# Side-chain swaps in a minibinder against a PadR protein

The target is a bacterial transcription regulator PadR N-terminal domain-containing protein.

Target sequence: MVTLQNAVKMYIPMTETMYYILLSLVEEKHGYGIMQDVEKITNKRLTLGAGTIYKSISKLEIDGLIKSVKVEDRRKIYKTTELGREILEIEVKRLNELNRNGILLLERSK

Starting binder sequence: MEELRRELAGLTGQEALERLPQFLYEALPEEAEEVFWVTIEAGMRKAVETGEEIDFEEFVGDLALLYAMETNLSAEQLRAYRKEVRARLLKIAQ

This is the structural model for those sequences.
């Protein structure tokens, strides 16, 4: 598990893939459930490939941003950790700043 | 199983990998391992037959990791399973 300071360095700015996987796991689910949830959240704009999602889940678990919380019907169930939630909140703040400045400056240029 | 083999006939090797999470999710627990082997061996045969460009070692790694995470294998079990996946798929790829 990495420190918050190191996780910020490693993960901010987040890839869209990591962002949605981490966000999907604020509610616990298994790997196939994550694939379905990200498609639903993005209205099918983002379809995660199986190889990509499982490598991403493995990396997030190794770094401590998600953890396995139980096994159901032989399937590992994951959930975002406190560290992962903190990283998500930092990224959301960054995205909010980008969005606000973009809207403001594009409107000024009119 | 016959329904699975029917679906696999229409898939490329990469498409079989992409569908594997769904196939494993839908499988009865006692059928999961057979579903895995049937799917990945069919996918590898199709890839060889059609000349599909696949990074072999990455493909093996992705399949083993996917299975281990969907079936909750330990790190030791994953390492053993990866070797088995590699050995079986090499026989098909040759």
């Amino acid at each position: 598990m990495v420190t918050l300071q190191n996780a910020v360095k490693m993960y901010i700015p987040m890839t869209e893939t990591m962002y949605y996987i981490l966000l999907s796991l604020v509610e616990e689910k298994h790997g196939y459930g994550i694939m379905q949830d990200v498609e639903k959240i993005t209205n099918k704009r983002l379809t995660l490939g199986a190889g990509t999602i499982y490598k991403s889940i493995s990396k997030l678990e190794i770094d401590g941003l998600i953890k396995s919380v139980k096994v159901e019907d032989r399937r590992k169930i994951y959930k975002t950790t406190e560290l992962g939630r903190e990283i998500l909140e930092i990224e959301v703040k960054r995205l909010n700043e980008l969005n606000r400045n973009g809207i403001l400056l594009l409107e000024r240029s009119k | 199983m016959e329904e699975l083999r029917r679906e696999l006939a229409g898939l490329t090797g990469q498409e079989a990998l992409e569908r594997l999470p769904q196939f494993l999710y839908e499988a009865l627990p006692e059928e999961a391992e057979e579903v895995f082997w049937v799917t990945i061996e069919a996918g590898m045969r199709k890839a060889v037959e059609t000349g599909e460009e696949i990074d072999f070692e990455e493909f093996v790694g992705d399949l083993a990791l996917l299975y281990a995470m969907e079936t909750n294998l330990s790190a030791e079990q994953l390492r053993a399973y990866r070797k088995e996946v590699r050995a079986r798929l090499l026989k098909i790829a040759q």

Every structure and binding outcome here is a computer prediction, and none has been measured.

## L24F

Binder residue L24, in helix 2, hydrogen-bonds through its backbone to the target's R75. What happens when it becomes phenylalanine?

The swap is predicted to be strongly deleterious, and the model cannot place the binder reliably. Phenylalanine offers the same backbone, so its bulk is the likelier problem. The starting design remains the template, the running best on which each variant is built.

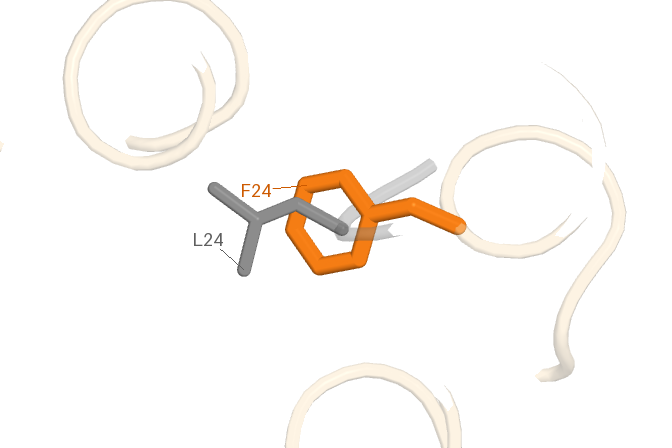
L24F, with the old side chain gray and the new one orange; target residues, otherwise blue, are too distant to be drawn. Each close-up shows one of several predicted models, with close polar atoms joined by dashes; some don't hold up in repeat predictions, and the text doesn't count them.

## L65S

On binder helix 4, L65 rests against target residues Y54, K55 and S58. Can a small, polar serine stand in?

Serine is predicted to be highly deleterious, leaving the binding geometry uncertain. It probably cannot fill the space that leucine's nonpolar branch occupies.

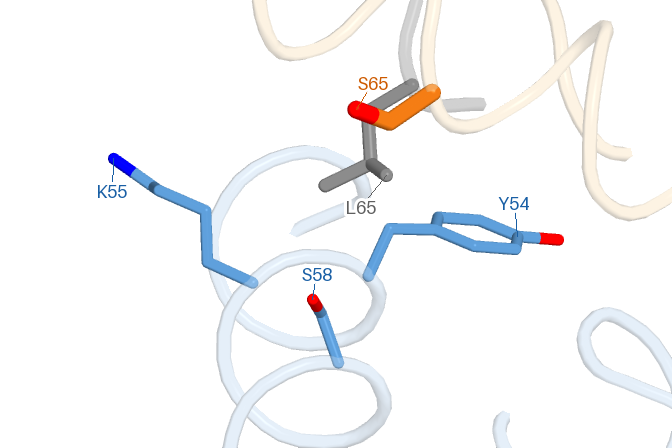
L65S, overlaid on the template's pose, with target Y54, K55 and S58.

## N72Q

N72, in a binder loop, just grazes the target's V71, R74 and K76. Does lengthening it to glutamine matter?

The prediction is sharply deleterious, with no dependable docking. Such light contacts do not explain this, though the loop may rely on asparagine's particular geometry.

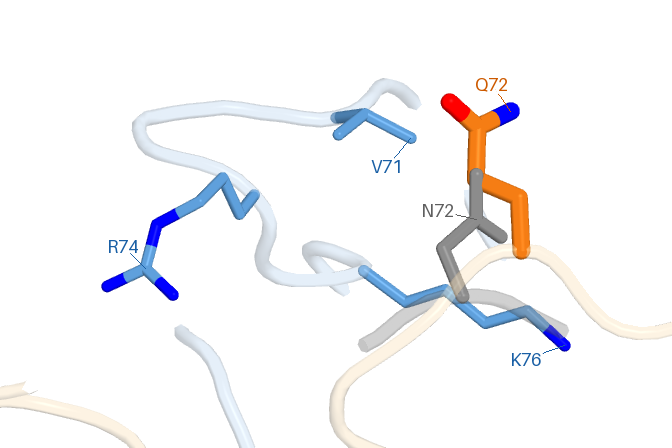
N72Q beside target V71, R74 and K76.

## E18N

E18, in binder helix 2, lies against target G49 and A50 and hydrogen-bonds to the A50 backbone. How does a shorter, uncharged asparagine fare?

This variant is predicted to be beneficial and becomes the template. N18 gives up the packing but still bonds to the A50 backbone, while binder L17 now settles against A50. A compact amide may suit this spot because it supplies a hydrogen bond without burying a charge.

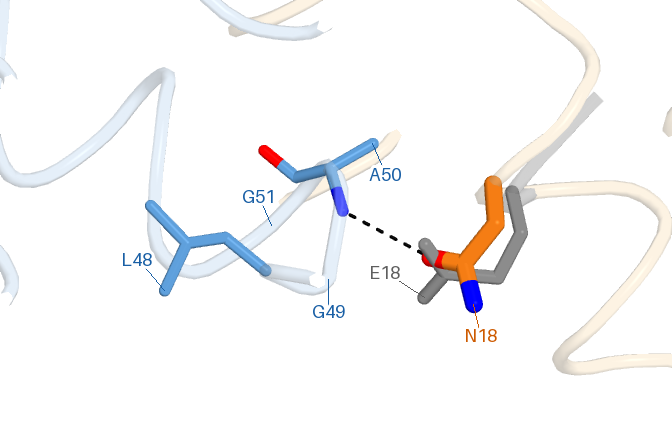
E18N with target L48, G49, A50 and G51.

## L65Y

Binder L65 sits against the target's Y54, K55 and S58. What does a larger, aromatic tyrosine do here?

Its predicted effect is severely deleterious, and no clear binding arrangement emerges. With serine also disfavored, the site seems to need a nonpolar side chain of about leucine's size.

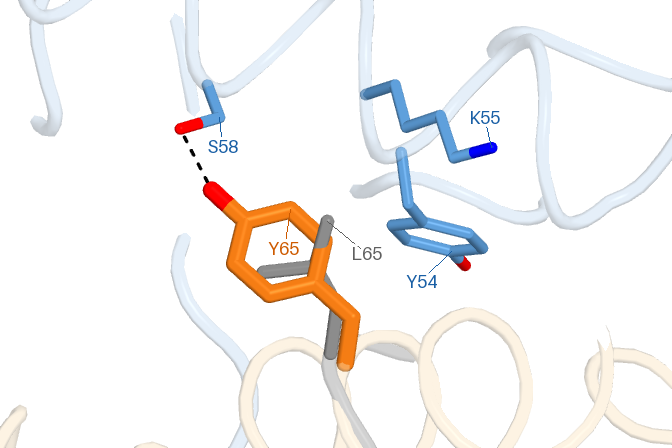
L65Y next to target Y54, K55 and S58.

## M69I

M69, on binder helix 4, meets a hydrophobic patch formed by target Y54, I57 and Y78. How does isoleucine compare?

Isoleucine is predicted to be beneficial, so M69I joins E18N in the template. It touches the same residues, while binder E70 loses a salt bridge to target R75. The contacts alone do not account for the gain, but a stiffer side chain may sacrifice less freedom on binding.

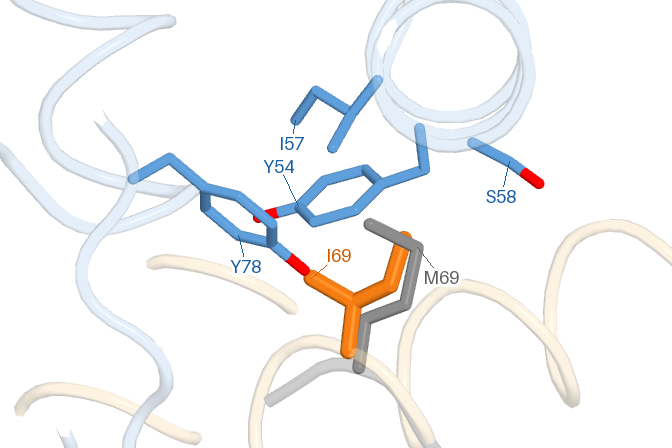
M69I among target Y54, I57, S58 and Y78.

## D62T

Binder D62, in helix 4, lies against target G51 and forms a salt bridge with K55. What if it becomes threonine?

The change is predicted to be deleterious. T62 only brushes G51 and K55, and losing the charge pair probably outweighs a new contact between binder N72 and target V71.

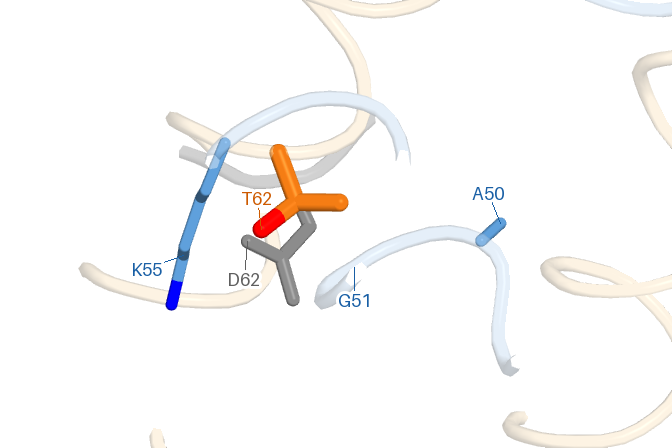
D62T with target A50, G51 and K55.

## P21F

P21, in binder helix 2, nestles among target Y32, M35, A50 and Y54. How is phenylalanine received in this largely nonpolar setting?

The model predicts a strongly deleterious effect and finds no convincing complex. Proline likely fits a shallow hollow that cannot take a large ring.

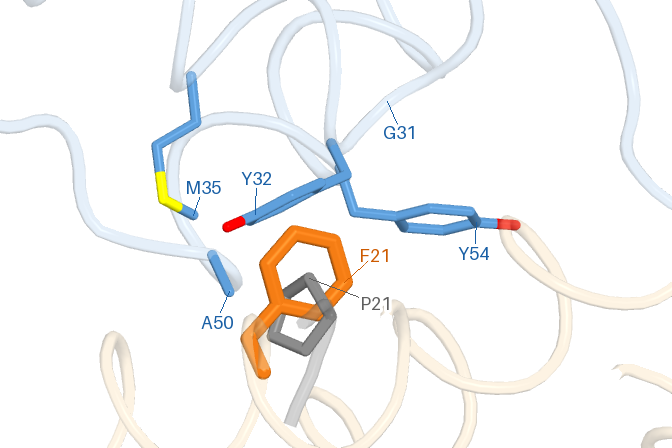
P21F amid target G31, Y32, M35, A50 and Y54.

## T71Q

At the end of binder helix 4, T71 makes only glancing contact with target R74. What comes of glutamine's longer reach?

The swap is predicted to be very deleterious, and the binder's placement becomes doubtful. The faint original contact offers no explanation.

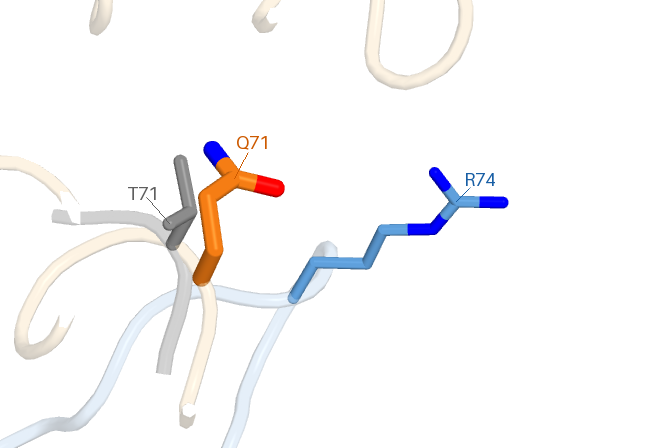
T71Q near target R74.

## N72G

In the current template, the binder's loop residue N72 leans on target K76. Can glycine take its place?

A heavily deleterious result is predicted, without a trustworthy bound structure. Glycine removes the side chain and adds flexibility. Together with N72Q, this suggests that asparagine helps shape the loop.

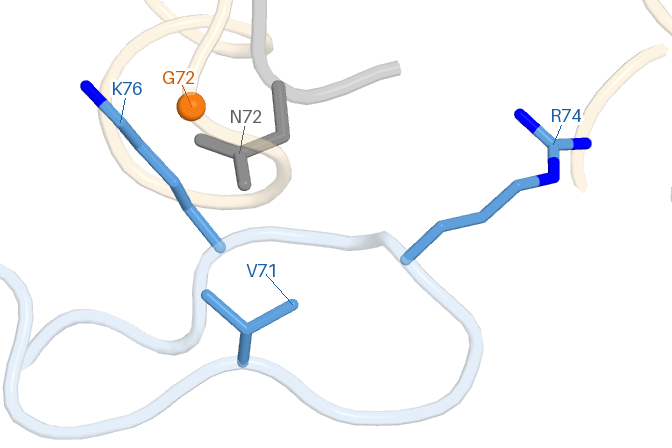
N72G, superimposed on the template's pose, with target V71, R74 and K76.

## A32D

A32, on binder helix 3, is just within reach of the target's positively charged R74. What does a negative aspartate bring?

Aspartate is predicted to be strongly deleterious, and the docking is unresolved. The contacts do not show why, though aspartate favors helices much less than alanine and is costly to bury.

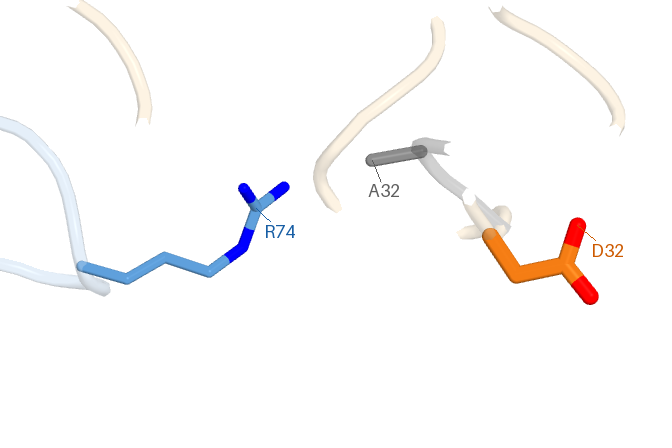
A32D, placed on the template's pose, near target R74.

## Y25R

Y25, in binder helix 2, presses against target H30, Y32 and R75, and its backbone hydrogen-bonds to R75. How does arginine do instead?

This variant is predicted to be severely deleterious, with no well-defined position on the target. It probably loses the ring's packing while putting a positive charge beside R75.

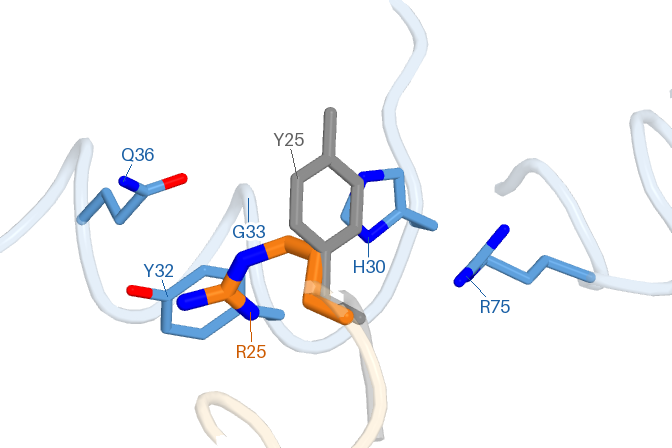
Y25R, overlaid on the template's pose, with target H30, Y32, G33, Q36 and R75.

## Q22M

Binder Q22, also in helix 2, rests on target Y32. What follows from a methionine of similar length?

The computed outcome is highly deleterious, and the complex is no longer modelled with confidence. Methionine usually sits well against aromatic rings, so the contact does not explain this. Glutamine's polar tip may matter.

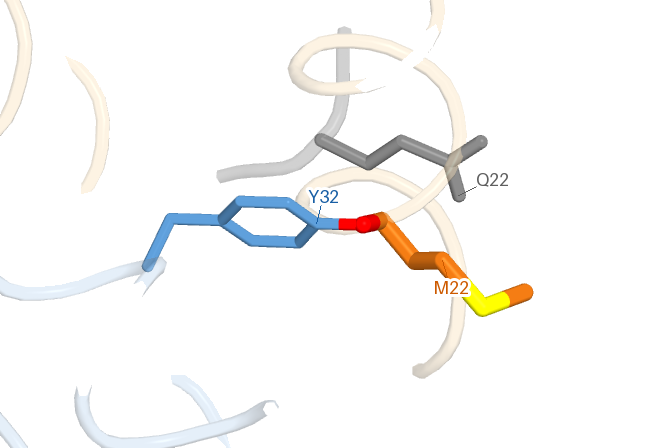
Q22M beside target Y32.

## D62E

The binder's D62 touches target G51 and pairs with K55. Glutamate keeps the charge and adds a carbon, so are the two interchangeable?

Glutamate is predicted to be sharply deleterious and yields no reliable placement. Read alongside the milder loss with threonine, this suggests that both shortness and charge count where the helix approaches G51.

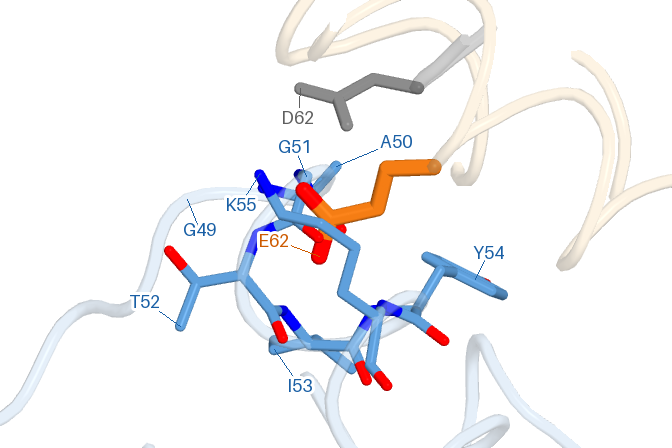
D62E, set on the template's pose, with target residues G49 through K55.

## E58D

E58, on binder helix 4, also forms a salt bridge with target K55. What does shortening it to aspartate do?

The swap is predicted to be neutral, and the template keeps E58. D58 preserves the salt bridge, and the backbone of binder P29 gains a hydrogen bond to target R74. The flexible lysine can presumably reach either acid.

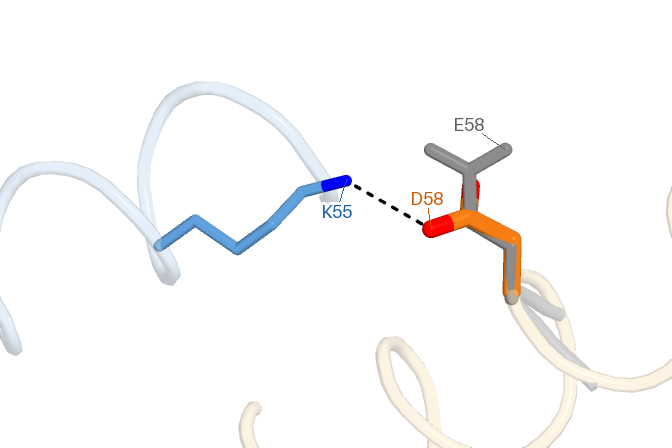
E58D with target K55.

## L66I

L66, in binder helix 4, contacts target Y54. Does isoleucine, which branches closer to the backbone, make a difference?

It is predicted to be beneficial, and L66I is carried into the template. I66 reaches target A50 as well as Y54, although binder P29 no longer rests against target R74. The shifted branch may fill the space between the helices more snugly.

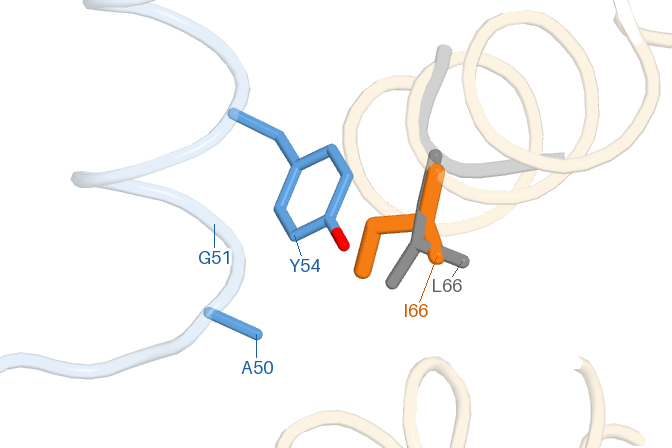
L66I against target A50, G51 and Y54.

## A87E

A87, on binder helix 5, has no lasting contact with the target. What is the effect of glutamate there?

The prediction is neutral, and the template stays as it is. E87 makes no steady contact either, so its charge probably sits in solvent.

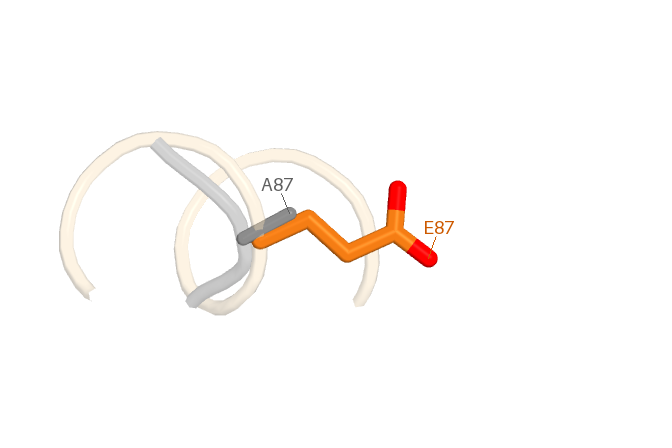
A87E, with no target residue near enough to be drawn.

## E18N/M69I/L66I

The best design of the series is E18N/M69I/L66I. Together these swaps are predicted to be strongly beneficial relative to the start, and the interface is modelled with confidence.

Final binder sequence: MEELRRELAGLTGQEALNRLPQFLYEALPEEAEEVFWVTIEAGMRKAVETGEEIDFEEFVGDLALIYAIETNLSAEQLRAYRKEVRARLLKIAQ

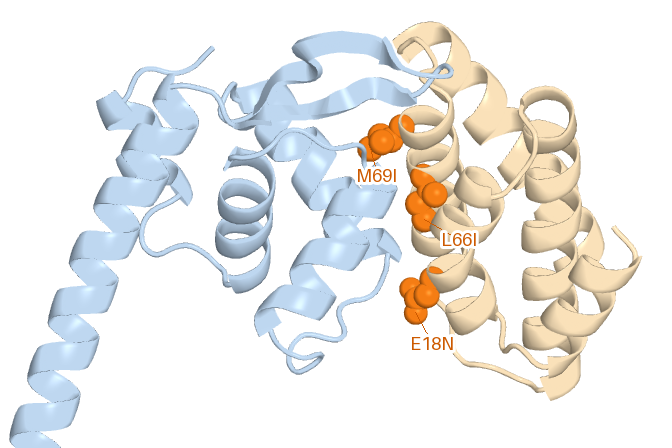
The final complex, with the target pale blue, the binder pale orange and the E18N/M69I/L66I side chains as orange spheres.

## What this target wants from a binder

The predictions favor a closely fitted nonpolar core around target Y54, supplied by binder helices 2 and 4. That means a compact proline at 21, leucine at 65, and isoleucines at 66 and 69. Beside this core, binder Q22 and the aromatic Y25 cover target Y32, and L17 touches target A50.

Polar contacts frame the core. A short amide at binder position 18 bonds to the target's A50 backbone, and binder E70 bonds to target Y54 and the Y32 backbone, although no variant tests that position. Target K55 is best matched by aspartate at 62 and either acid at 58. At the rim, the backbones of binder L24 and Y25 engage target R75, that of P29 engages R74, and binder N72 lies against target K76.

The predictions argue against large rings at binder positions 21, 24 and 65, serine at 65, arginine at 25, methionine at 22, and a longer or uncharged residue at 62. They also favor keeping A32, T71 and N72, where swaps carry large computed penalties despite modest contact with the target.